# Fitting an antibody to the strands of a bacterial acetyltransferase

A protein surface that mixes exposed hydrophobic side chains with acids and bases poses an awkward problem. A binder has to cover the greasy parts without stranding a charge away from water. Here that surface lay mostly on the strands and loops of a bacterial GNAT family acetyltransferase, and the binder was an antibody Fv.

The target: MEQKDIEVILQYRQREVDMDEVFHRIKEDYEAHGHKEEIKKQEVYVKPEDFTAYYVINGDAVGKVQLF

The starting antibody: VH: QVQLQQSGPEVVKPGASVKMSCKASGYTSDLLLIHWVRQKPGQGLDWIGYILPSEGKTDYDEKFKGKATLTSDTSTSTAYMELSSLRSEDTAVYYCARSPYIPGILFPFNYWGQGTLVTVSS VL: DIVMTQSPDSLAVSLGERVTMNCKSSQSLYSSELGRNGLAWYQQKPGQSPKLLIYWASTRASGVPDRFSGSGSGTDFTLTISSVQAEDVAVYYCQQYYSGYTFGGGTKLEIK

All structures and outcomes here were computed, and none was tested experimentally. Numbering runs sequentially along each chain, with antibody residues marked heavy or light. A script made each design from the best one so far, called the reference.

## 1. Heavy I102V and I105Y

In CDR-H3, heavy I102 lay against target Y45 and Y54, while heavy I105 touched Y45. The predicted verdict was an improvement, and this became the reference.

Both new side chains kept those partners. Heavy L31 reached target Y54, though heavy S29 and light R36 lost hydrogen bonds. The smaller valine may have let the surfaces settle together, but neither swap was tested alone.

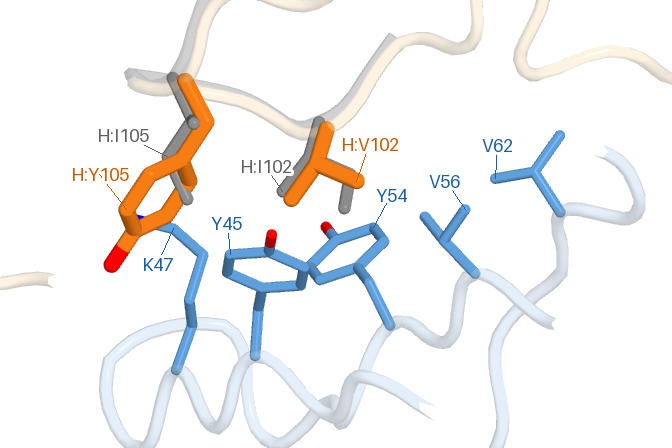
Heavy I102V and I105Y near target Y45 and Y54, with old side chains gray, new ones orange and target residues blue. The close-ups each come from a single predicted structure, whose polar contacts are dashed; only those that persist from model to model count as bonds in the text.

## 2. Heavy Y27R and V102N

Heavy Y27, in CDR-H1, touched target H35 and A61 and hydrogen-bonded to the V62 backbone. Heavy V102 rested on target Y45 and Y54. Compared with the reference, this design showed a large loss of predicted affinity.

No reliable pose emerged. Both swaps put strongly polar groups at packing positions, a plausible cause.

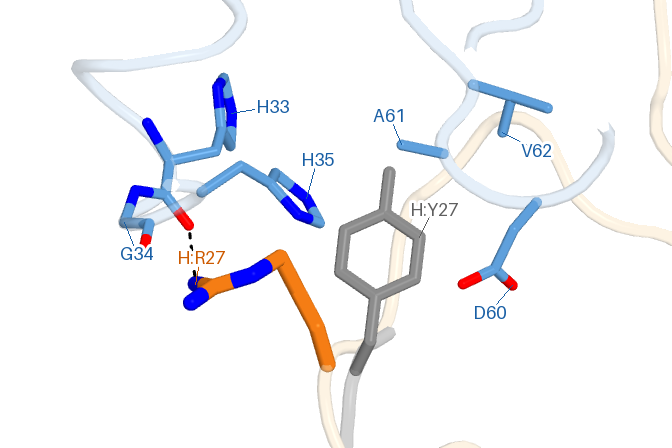
Heavy Y27R near target H35, A61 and V62.

## 3. Heavy L32I and G104D

Heavy L32 leaned on target V62, and heavy G104 had no lasting contact. The calculations indicated that the swaps favored binding, and both were kept.

Heavy D104 formed a salt bridge with target K47. That pairing probably helped, since heavy I32 only grazed target V62 and heavy R98 lost its bridge to target D60.

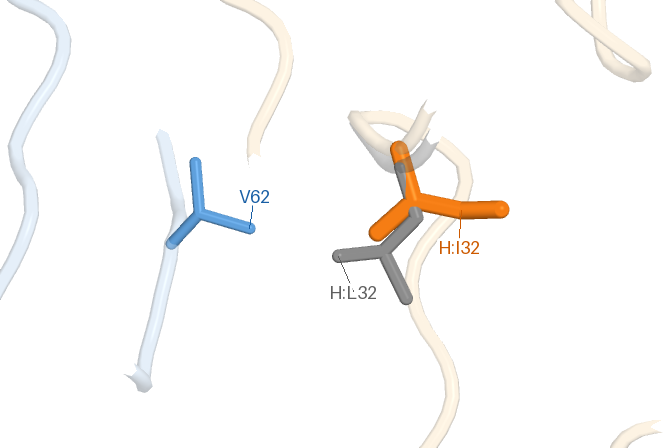
Heavy L32I beside target V62.

## 4. Heavy S29H and N110Y

Heavy S29 brushed target V62, while heavy N110 hydrogen-bonded to target D60 and the G59 backbone. The prediction was a setback, so the reference stood.

Heavy H29 reached target H33. Heavy Y110 kept the backbone bond but traded the D60 bond for packing, and light Y55 lost touch with target G59. The ring may have crowded this loop.

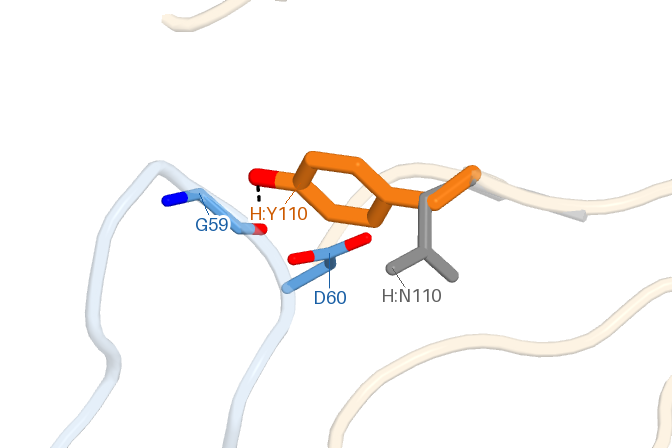
Heavy N110Y beside target G59 and D60.

## 5. Heavy D104E and light R36K

Heavy D104 paired with target K47, and light R36, in CDR-L1, with target E43. Predicted affinity was about the same, and the reference stayed.

Both salt bridges survived, although heavy E104 sat close to the like-charged target E49. Charge seemed to matter more than exact shape here.

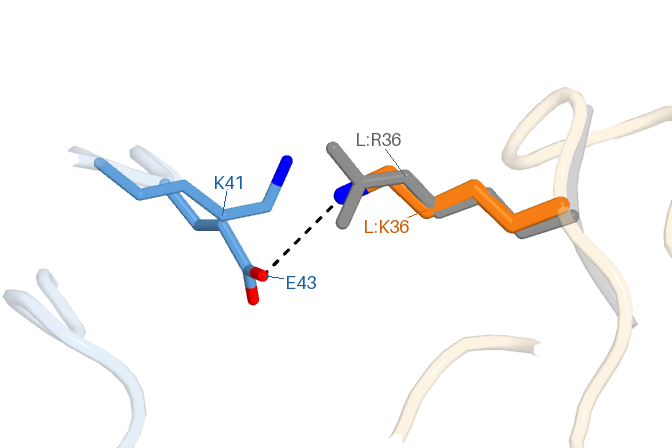
Light R36K near target K41 and E43.

## 6. Heavy S29G and Y111M

Heavy S29 skimmed target V62, while heavy Y111 both lay against and hydrogen-bonded to target D60. The calculations disfavored this pair, and it was dropped.

Neither replacement held a contact. Methionine has no hydroxyl to offer a carboxylate, and the returning bridge from heavy R98 to target D60 apparently could not compensate.

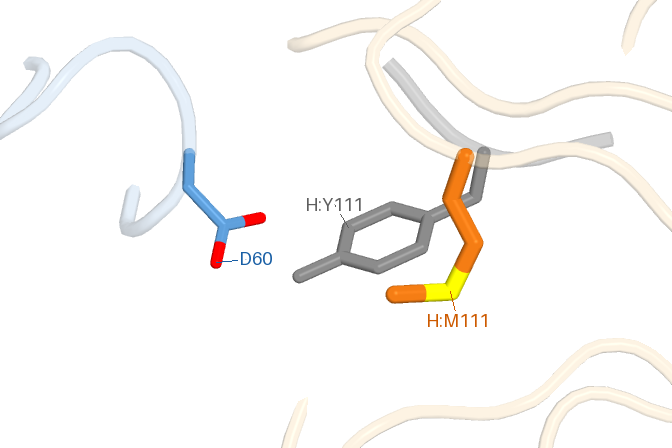
Heavy Y111M beside target D60.

## 7. Heavy Y105K and P108K

Heavy Y105 rested on target Y45, while heavy P108 had no steady partner. The result was a predicted improvement and a new reference.

Heavy K105 still covered Y45, as lysine's long hydrocarbon stem allows. Heavy K108 gained a hydrogen bond to the target G59 backbone, perhaps outweighing the bond lost between heavy N110 and target D60.

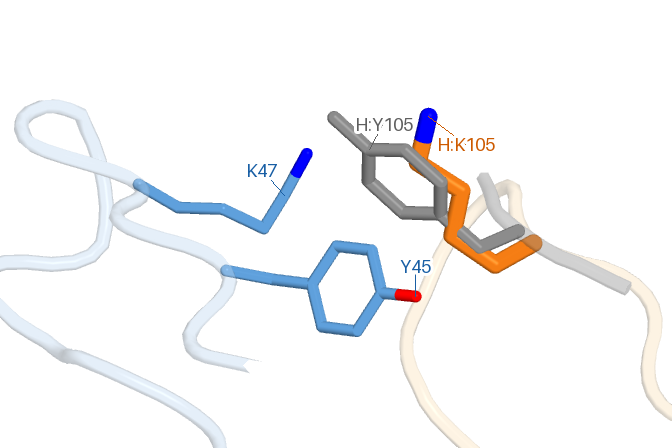
Heavy Y105K near target Y45 and K47.

## 8. Heavy K105M and light Y55I

Heavy K105 lay on target Y45, and the framework residue light Y55 on target G59. Predicted affinity fell far below the reference.

The model found no trustworthy pose. Heavy position 105 had accepted quite different side chains, so suspicion falls on the lost light-chain ring, without proof.

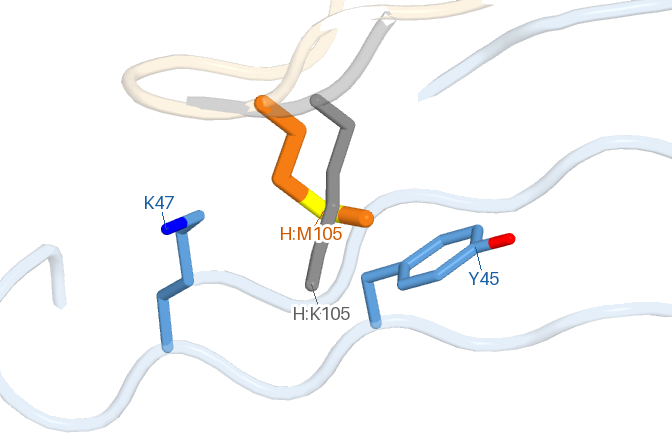
Heavy K105M near target Y45 and K47.

## 9. Heavy Y101V and light T59D

Heavy Y101 just reached target V62, and light T59 just reached target K41. Calculations indicated that the swaps disfavored binding, leaving the reference in place.

Light D59 formed a salt bridge with K41 and heavy V101 still grazed V62, but heavy P100 came off target V56. An exposed ion pair may have been poor payment for that packing.

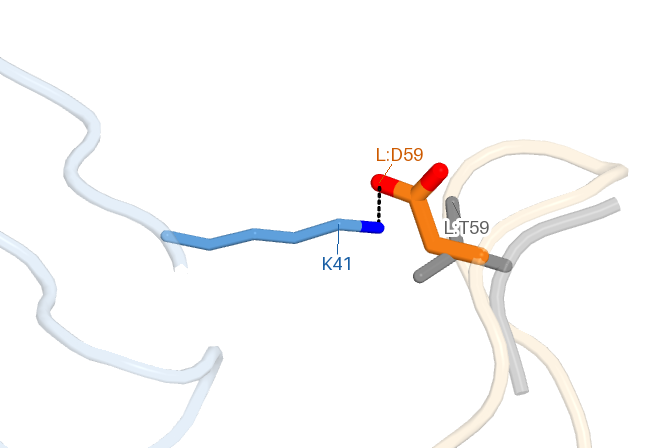
Light T59D beside target K41.

## 10. Heavy V102Y and light R36G

Heavy V102 sat against target Y45 and Y54, while light R36 bridged to target E43. The predicted outcome was a severe setback, and the pair was discarded.

Heavy Y102 spread onto target V56 and V62 as well, while light G36 made no stable contact. The pose shifted, creating salt bridges elsewhere but pulling heavy Y27 off target H35 and V62. The bulky ring, the missing arginine or both could have been responsible.

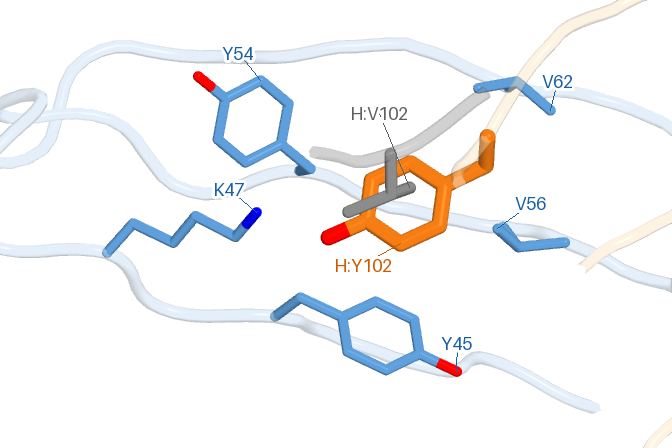
Heavy V102Y among target Y45, Y54, V56 and V62.

## 11. Heavy D104A and F107D

Heavy D104 paired with target K47, and heavy F107 covered target Y45 and V56. Against the reference, modelled affinity dropped sharply.

No dependable pose remained. Removing a salt bridge while placing an acid against a hydrophobic patch was probably costly on both counts.

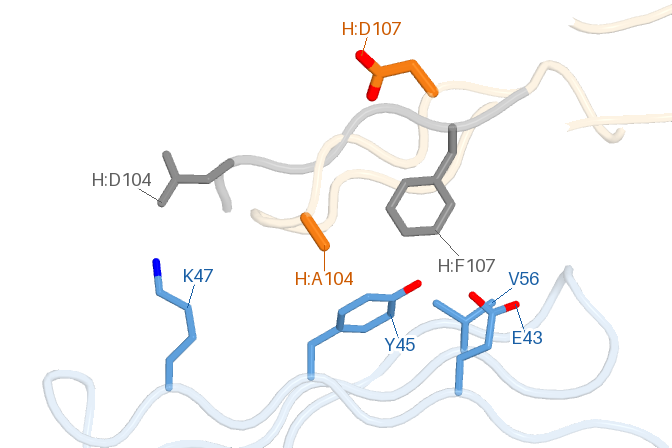
Heavy F107D and D104A near target Y45, K47 and V56.

## 12. Light E33S and W56F

Light E33 had no regular contact, and light W56, in CDR-L2, hydrogen-bonded to target E43. The calculations favored this design, which became the reference.

Light S33 stayed uninvolved, but light F56 settled against target K41 and E43, and light R36 regained its hydrogen bond to target Y45. The smaller ring may have fitted better, though removing the acid could also have helped.

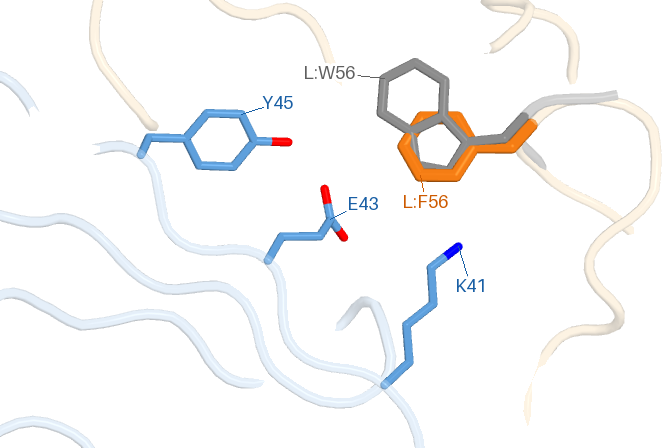
Light W56F near target K41, E43 and Y45.

## 13. Heavy N110S and light R36Y

Heavy N110 bonded to the target G59 backbone, while light R36 engaged target E43 and Y45. The prediction was a major setback, and neither swap was kept.

Heavy S110 bonded to target D60 instead, and light Y36 scarcely reached Y45. As in design 10, target E43 lost its light-chain charge partner, a likely contributor.

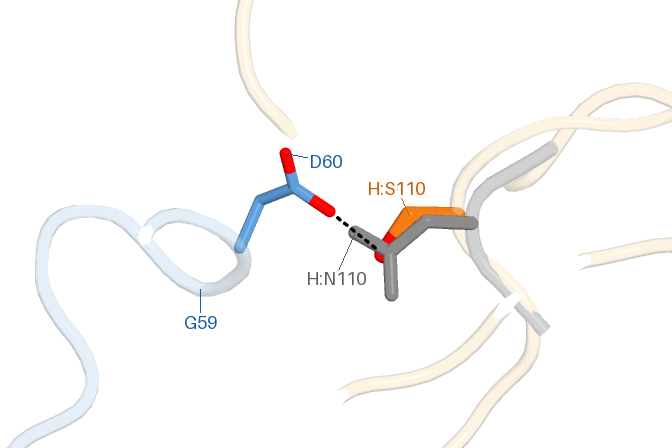
Heavy N110S beside target G59 and D60.

## 14. Heavy Y27M and light Y55F

Heavy Y27 touched target H33 and H35 and bonded to the V62 backbone. Light Y55 lay on target G59. Predicted affinity declined, so the reference held.

Light F55 stayed on G59, but heavy M27 disengaged and heavy N110 lost its backbone bond. New hydrogen bonds from heavy T28 and S29 apparently could not replace what was lost.

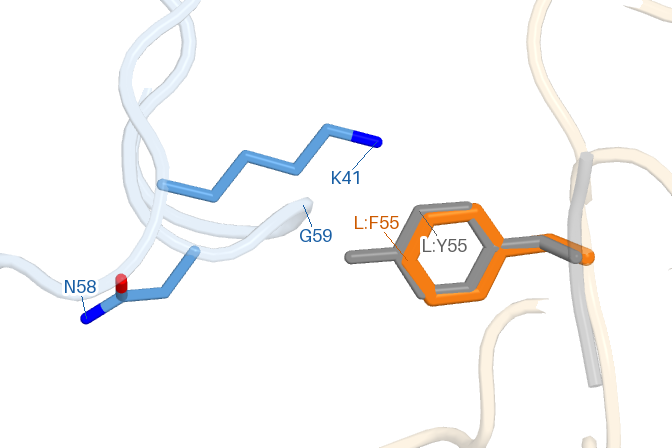
Light Y55F near target K41, N58 and G59.

## 15. Heavy P100G and light T59G

Heavy P100 covered target V56 and V62, while light T59 grazed target K41. Calculations indicated that the swaps strongly disfavored binding, and they were set aside.

The pose became uncertain. Glycine in place of proline removes both a hydrophobic surface and a backbone restraint, which may have loosened CDR-H3.

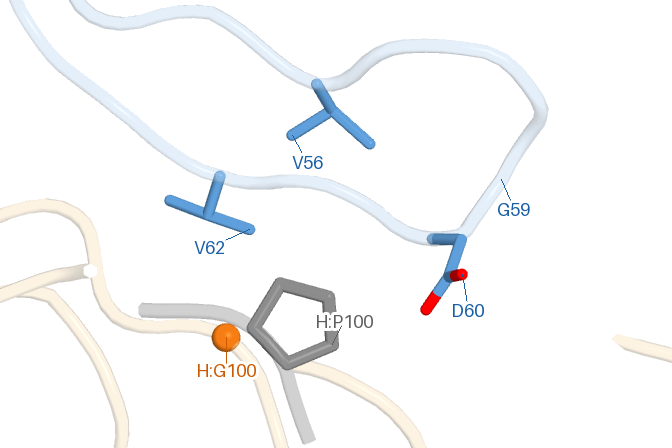
Heavy P100G near target V56 and V62.

## 16. Heavy N110R and light Y55F

Heavy N110 hydrogen-bonded to the backbone of target G59, which light Y55 also touched. The predicted result was a large setback, leaving the reference unchanged.

Heavy R110 hardly met G59, and light F55 only brushed target K41. Light F55 had held its place in design 14, so the long arginine may have disrupted this corner.

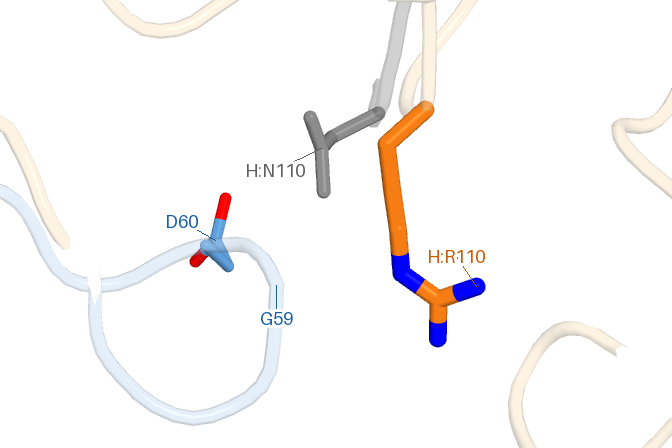
Heavy N110R beside target G59 and D60.

## What this target wants

Design 12 was the best overall, with a confidently modelled interface and far better predicted binding than the start. It carried heavy L32I, I102V, G104D, I105K and P108K, plus light E33S and W56F.

Its sequence: VH: QVQLQQSGPEVVKPGASVKMSCKASGYTSDLILIHWVRQKPGQGLDWIGYILPSEGKTDYDEKFKGKATLTSDTSTSTAYMELSSLRSEDTAVYYCARSPYVPDKLFKFNYWGQGTLVTVSS VL: DIVMTQSPDSLAVSLGERVTMNCKSSQSLYSSSLGRNGLAWYQQKPGQSPKLLIYFASTRASGVPDRFSGSGSGTDFTLTISSVQAEDVAVYYCQQYYSGYTFGGGTKLEIK

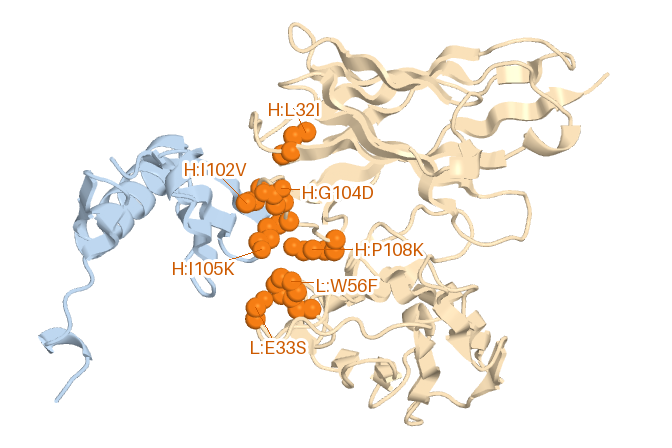
The final complex, with the target pale blue, the antibody pale orange and changed side chains as orange spheres.

Because swaps came in pairs, preferences at single positions remain inferences. The predictions favor hydrophobic cover over target Y45, Y54, V56 and V62, supplied by heavy L31, P100, a compact V102 and an aromatic F107. Heavy position 105 was more permissive, packing with isoleucine, tyrosine or lysine.

Around that core, they favor an acid at heavy 104 for target K47, a base at light 36 for target E43, and phenylalanine at light 56. Heavy K108 and N110 suited the target G59 backbone, with light Y55 alongside. Tyrosines at heavy 27 and 111 combined packing with hydrogen bonds, to the target V62 backbone and D60 respectively.

The predictions argue against polar groups or extra bulk in the core, replacing heavy P100 or N110, and giving up those tyrosines or charge pairs. Extra contacts did not pay when existing ones were lost to a shifted pose.